An arginine on a loop at the edge of a strand-rich face marks this site on an adhesin from an unclassified Pseudomonas. The binder is an antibody Fv. All structures and rankings here come from computation, and none has been checked by experiment.

Target, possibly one domain of the protein: MTGQLTSLRKNFDVKNTNGGISARLNAEPYLSNGRPSDNIALIVTFNRKRLTVDAEQVISELDGRLGKRVGLEVAAADIPDGYQPGDYFGSVHMIFEALAP

Starting design: VH: DVQLQESGPSLVKPSQTLSLTCSVTGDSITSDYWSWIRKFPGNRLEYMGFVTTLGNAFYNPSLKSRISITRDTSKNQYYLDLNSVTTEDTATYYCANDDLDYWGQGTLVTVSA VL: DIVLTQSPATLSVTPGNSVSLSCRASQSIDKDLHWYQQKSHESPRLLIKYATTLESGIPSRFSGSGSGTDFTLSINSVETEDFGMYFCQQDYMRPKTFGGGTKLEIK

Computed backbone of the complex, before any changes:
């Protein structure tokens, strides 16, 4: 996975005894080296669904009631000309909501 | 139910490109991640790479310079291309979903002069 | 890469007896360990997901335990249909990796 897209993955147990779960990003995430023109967009995926600032159901009602272990992945978007050198830092702010019947 | 089926040649000569197709039925290939795995003689399994719901591909670093995984959403198929093969690439090749709970039947590819 | 070491490489058992297969990870992988069975000329079949969760349609004589680095697949009262290869696979970190396998054969 070197040279194209490097990603971080973490699995989470999720459960909602009343139904499904929705998720969204607080804002579009990125990595910064201090120069805005070098920012690298991040693609955030939860349960194989890409998250955006708009809420989307990511855990079905059935899976929520039974409980499920799902993956969160954070990856840098592809840039055709490659990334500029530097030390990159960023944060991802996610909002999860337990859905009611 | 999801079903996967590998197809392609069973014999490839050294230095050529190994090209395989996975046909998926029972689900859209845009709804999941899809994998290629191979099993060498001697029962060693290697995860080769995957393609995402958006069509991006990610590869095992051991194969990065030689491997390409692509898809055709209109045919509900995804593909493996492995360049510059040697006899060490002789294996049974499997396609599978991301959770690795649905697998194709596997196809043996022999690399021999 | 996370290395999974399975032991023993081969396990001979008389049907009706119980066995345990070991999988050890080179670092903690939480509970992100899955078990597969593969019989001759067949595709791998998922048995256990996330160390302990039995996959639908798998006989209850199969069970899994462990977390962190040490994992065990147990088969209570082995049946003749259980002989074949068993693999562990980690889903903690990419790339996904497999153990070297344990061959379960008739004694």

Numbering runs sequentially along each chain. Binder residues are marked heavy or light; unmarked residues belong to the target.

The loop arginine, R48, starts among heavy D32, Y33, D98 and D99. The light chain meets the strands, contacting R9, N11, D13, R69 and E73. Each round modifies the best design so far and is compared with it.

## Round 1

Q: Heavy N56 in CDR-H2 grazes D78, while light R94 in CDR-L3 forms a salt bridge with E73 near the like-charged R9. What do heavy N56→S and light R94→I do?

A: The variant ranks lower, with no reliable pose, and is dropped. Isoleucine cannot pair with E73, a plausible cost, though either substitution could be responsible.

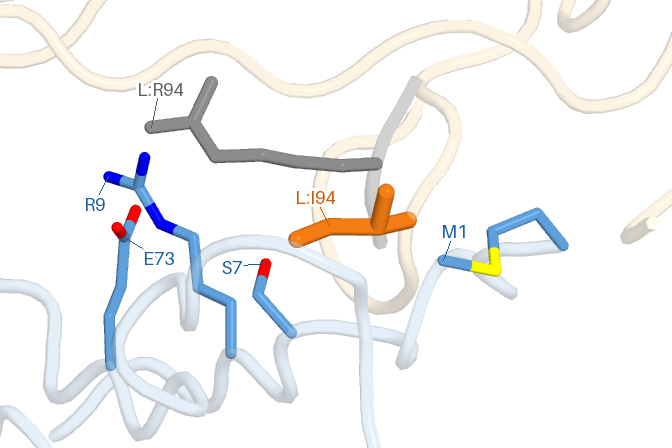
Light R94→I near S7, R9 and E73, with the old side chain gray, the new one orange and target residues blue. In every panel, a dashed line is a polar contact in that particular model; the text goes by what most predictions agree on, which may be fewer bonds.

## Round 2

Q: Light Y50 in CDR-L2 lies against R69 and hydrogen-bonds to its backbone. How does light Y50→W fare?

A: It ranks far higher and is carried forward. The hydrogen bond goes, but the tryptophan packs against both N11 and R69. Its broader ring probably covers these neighbouring strand residues better, and aromatic faces suit arginine.

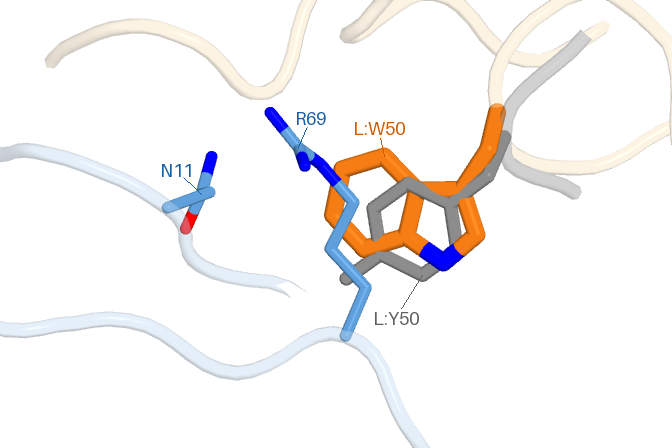
Light Y50→W beside N11 and R69.

## Round 3

Q: Heavy D32 in CDR-H1 and heavy D98 in CDR-H3 both form salt bridges with R48, and the latter also packs against it. What follows from heavy D32→Y with heavy D98→G?

A: Predicted affinity decreases sharply, and no dependable pose emerges. Removing two negative charges around R48 is the likely cause, though their shares cannot be separated.

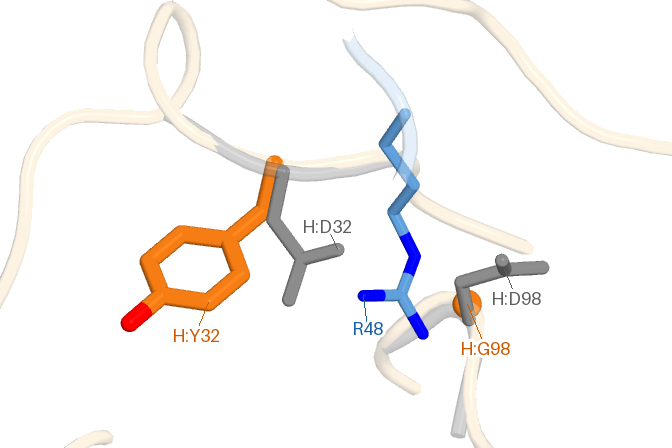
Heavy D32→Y and D98→G around R48, with the variant laid onto the earlier design's pose.

## Round 4

Q: Heavy D32→E lengthens one of the acids paired with R48. How does it compare?

A: It scores far below the best design so far. The glutamate still reaches R48, but the pose shifts, and heavy Y33 and D98 lose their contacts with that arginine. One extra methylene seems enough to disturb the cluster, even with the charge preserved.

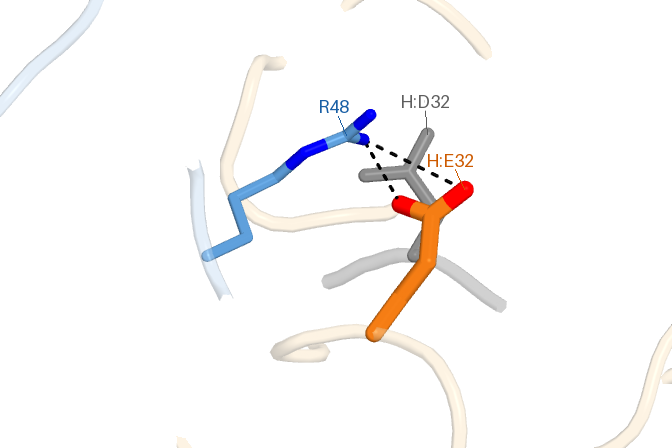
Heavy D32→E beside R48.

## Round 5

Q: In CDR-H2, heavy A57 brushes G3 and heavy F58 packs against L5. What happens with heavy A57→K and heavy F58→W?

A: The pair ranks much worse. Neither new residue holds a steady contact with the target. The larger side chains may fit poorly beside its N-terminal stretch, but neither is tested alone.

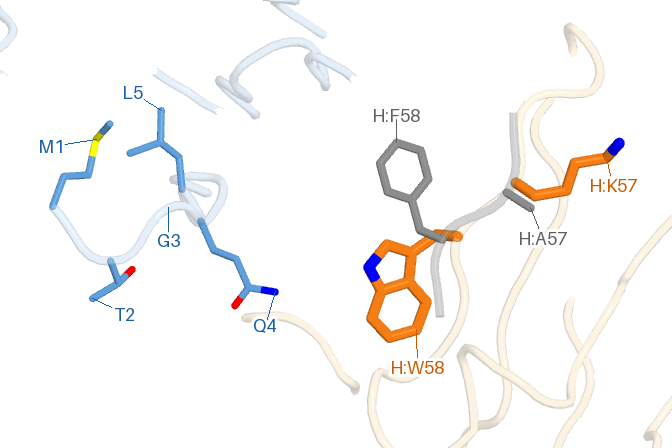
Heavy A57→K and F58→W near G3, Q4 and L5.

## Round 6

Q: Light D30 in CDR-L1 now bridges K10 and R69, and light W50 rests on N11 and R69. Where do light D30→K and light W50→Y leave the design?

A: It is far inferior by the score and cannot be placed with confidence. Restoring tyrosine undoes the substitution from round 2, which alone could explain much of the drop. A lysine facing two positive residues probably adds repulsion.

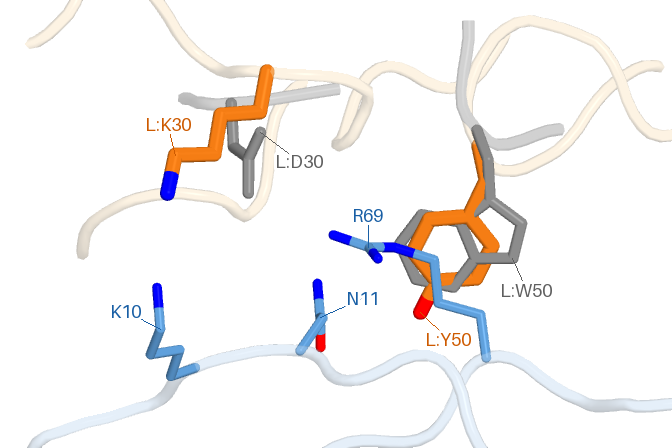
Light D30→K and W50→Y near K10, N11 and R69.

## Round 7

Q: Heavy Y33 in CDR-H1 packs against R48. What is the effect of heavy Y33→I?

A: The design ranks far lower. Isoleucine still touches R48, but heavy D98 loses both its packing and its salt bridge there. A flat ring may hold the arginine in position for that acid in a way a branched side chain cannot.

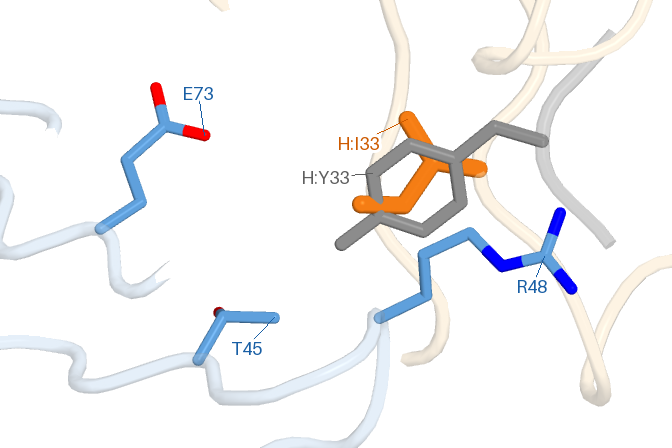
Heavy Y33→I near T45, R48 and E73.

## Round 8

Q: Light D91 in CDR-L3 has a salt bridge with R9 and backbone hydrogen bonds to R9 and N11; light R94 pairs with E73. What comes of light D91→I with light R94→K?

A: Predicted affinity decreases steeply, and the pose becomes uncertain. Lysine keeps its position positive, whereas isoleucine leaves R9 without its acidic partner. That makes light D91→I the likelier cause, though it is not isolated.

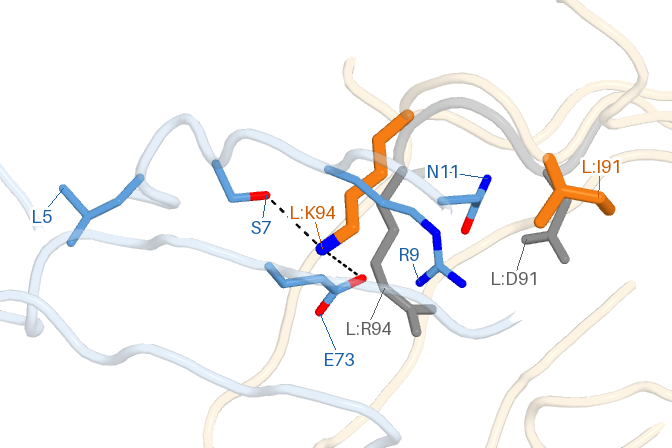
Light D91→I and R94→K near R9, N11 and E73.

## Round 9

Q: Heavy Y59 in CDR-H2 only skims G3 and Q4. How does heavy Y59→N rank?

A: About the same, so the best design so far stands. Asparagine just reaches Q4, suggesting that the ring contributes little at this edge of the interface.

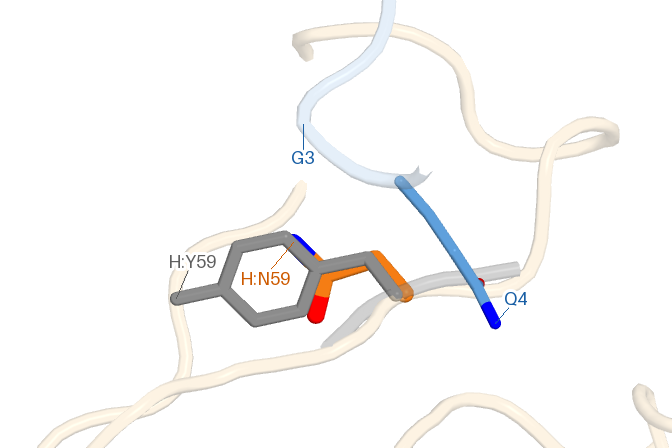
Heavy Y59→N beside G3 and Q4.

## Round 10

Q: Heavy F58 lies on L5, and heavy Y59 grazes G3 and Q4. What do heavy F58→I and heavy Y59→F bring?

A: The variant scores about level and is not kept. Both new residues merely brush Q4. The packing on L5 appears dispensable in this design.

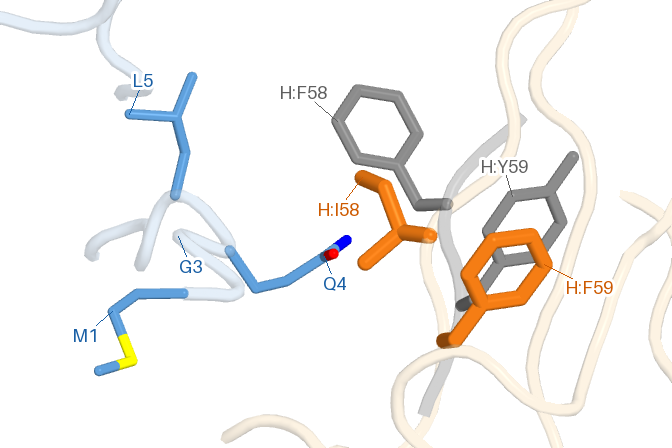
Heavy F58→I and Y59→F near G3, Q4 and L5.

## Round 11

Q: Light D30 pairs with K10 and R69, while light D91 pairs with R9 and hydrogen-bonds through the backbone to R9 and N11. How do light D30→I and light D91→E perform?

A: Together they rank worse. The glutamate keeps the aspartate's interactions and adds packing on R9, but the isoleucine hardly reaches R69. The lost salt bridges of light D30 are the more probable cost, although the longer acid could contribute.

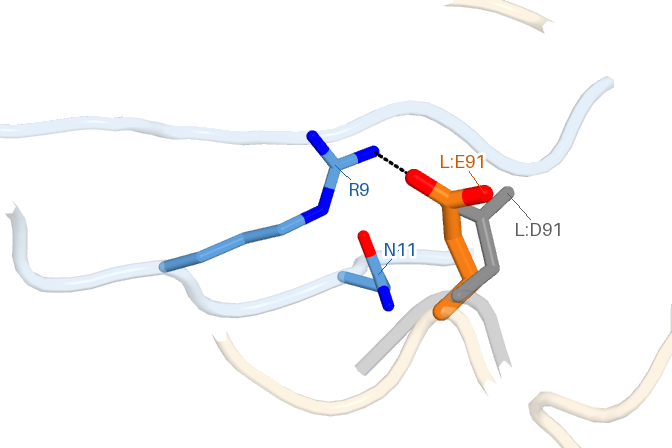
Light D91→E beside R9 and N11.

## Round 12

Q: What does heavy Y59→I do in place of the tyrosine's glancing contacts with G3 and Q4?

A: The ranking is essentially unchanged, and the tyrosine stays. A backbone hydrogen bond to Q4 appears without evident benefit. This position seems largely indifferent to its side chain.

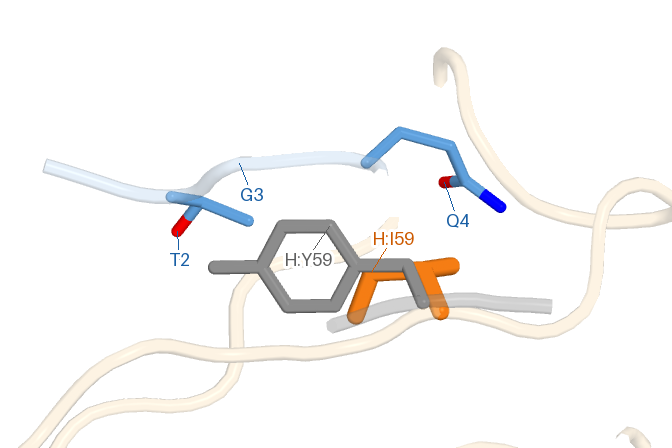
Heavy Y59→I near T2, G3 and Q4.

## Round 13

Q: Heavy Y33 packs against R48, and heavy L54 in CDR-H2 against R50. What results from heavy Y33→W with heavy L54→D?

A: The variant is superior by the score, and both substitutions are carried forward. The tryptophan spans T45, R48 and E73, while the aspartate only grazes R50. Heavy D32 loses its salt bridge with R48, and light R94 and K96 now sit near that like charge. The wider ring plausibly outweighs these costs, but the added negative charge may also help, so the credit stays with the pair.

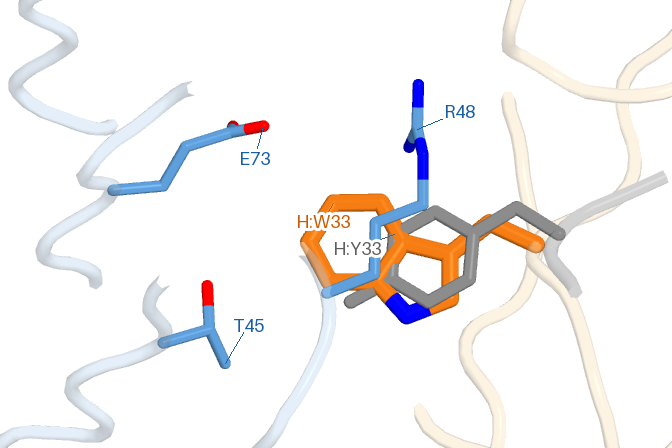
Heavy Y33→W among T45, R48 and E73.

## Round 14

Q: Light R94 still bridges to E73, now with both R9 and R48 nearby. Where does light R94→P rank?

A: It ranks lower. Proline packs against R9, and salt bridges return between heavy D32 and R48 and between light D30 and R69. However, the E73 pairing goes, as does the backbone hydrogen bond from light D91 to R9. Those losses, or proline's constraint on the loop, apparently outweigh the relief from repulsion.

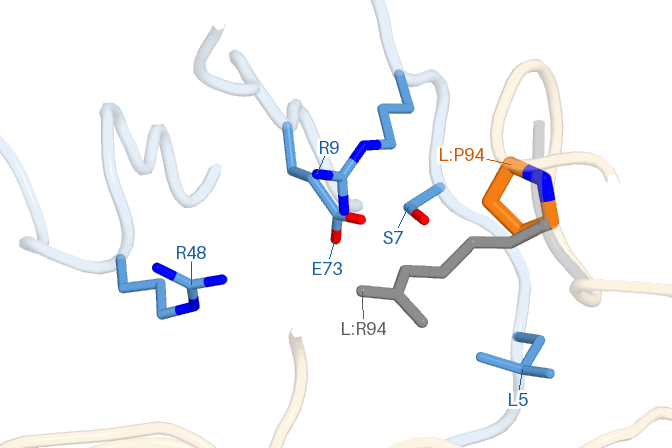
Light R94→P near R9, R48 and E73.

## Round 15

Q: In the best design so far, light D30 pairs with K10 and light R94 with E73. What happens under light D30→L and light R94→Y?

A: The variant scores far below it and yields no trustworthy pose. Two salt bridges are removed at once, a likely reason that agrees with earlier rounds at both positions.

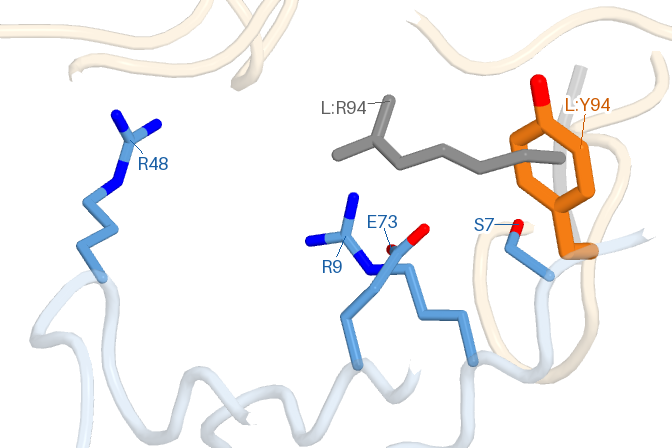
Light R94→Y near S7, R9, R48 and E73.

## Round 16

Q: Heavy F58 now packs against A75, and heavy D99 in CDR-H3 forms a salt bridge with R48. How do heavy F58→M and heavy D99→Y fare?

A: Predicted affinity decreases. Methionine finds no stable contact, while tyrosine hydrogen-bonds to N47 and packs against R48. Heavy D32 regains its salt bridge with R48, but heavy D98 stops packing there. Losing either the A75 contact or the charge of heavy D99 could explain the result.

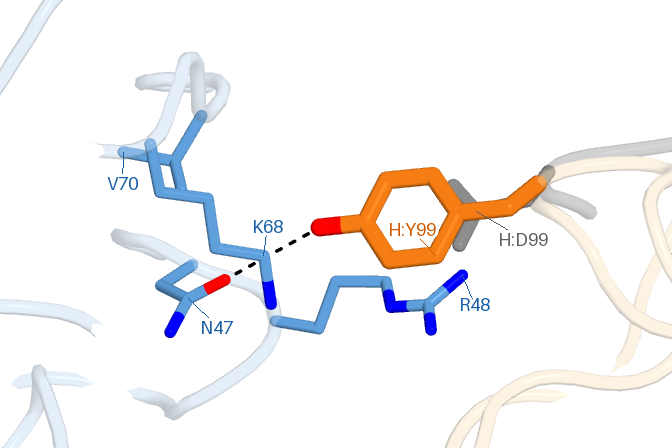
Heavy D99→Y near N47 and R48.

## Round 17

Q: With heavy F58 resting on A75, what does heavy F58→L do alone?

A: It is inferior by the score. Leucine leaves A75 and scarcely touches L5. Heavy D98 loses its contacts with R48, although heavy D32 regains its salt bridge and light R94 packs against E73. The ring seems to steady this pose through A75, a contact it lacked when isoleucine was tolerated in round 10.

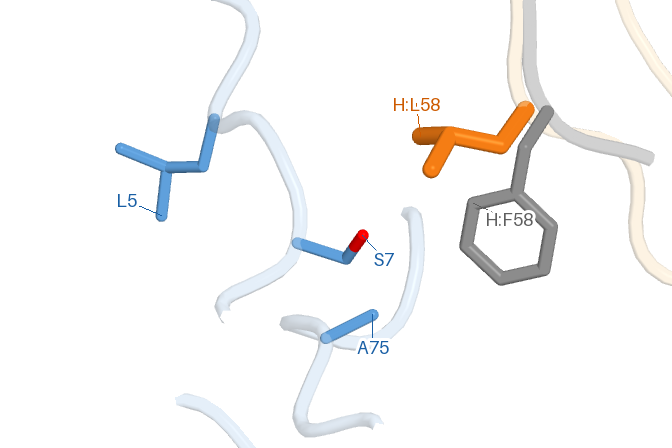
Heavy F58→L near L5, S7 and A75.

## What this target wants

The best design overall comes from round 13 and carries light Y50→W, heavy Y33→W and heavy L54→D. It ranks far higher than the start, with a moderately confident predicted interface.

Final design: VH: DVQLQESGPSLVKPSQTLSLTCSVTGDSITSDWWSWIRKFPGNRLEYMGFVTTDGNAFYNPSLKSRISITRDTSKNQYYLDLNSVTTEDTATYYCANDDLDYWGQGTLVTVSA VL: DIVLTQSPATLSVTPGNSVSLSCRASQSIDKDLHWYQQKSHESPRLLIKWATTLESGIPSRFSGSGSGTDFTLSINSVETEDFGMYFCQQDYMRPKTFGGGTKLEIK

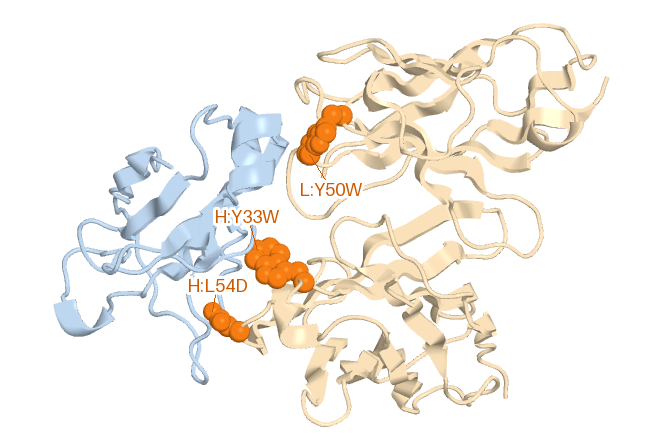
The whole final complex, with the target pale blue, the binder pale orange and side chains that differ from the start as orange spheres.

The predictions favor broad aromatic rings against the target's arginines, with acids close by. Light W50, covering N11 and R69, is the clearest single gain. Heavy W33 covers T45, R48 and E73, though its benefit is seen only together with heavy D54. Alongside these, phenylalanine is preferred to leucine at heavy 58, over A75.

The favored designs also match the site's charges: heavy D98 and D99 with R48, light D91 with R9, light D30 with K10, and light R94 with E73 despite its positive neighbours. Much of that evidence comes from paired substitutions. Light D32, meeting N11 and R69, and light K31, paired with D13, persist but are never varied.

The predictions argue against trading the tested charges for hydrophobic side chains, replacing the ring at heavy 33 with isoleucine, or lengthening heavy D32, even though its own salt bridge is absent from the final design. Heavy 59, at the rim, tolerates several side chains and gains from none of those tried.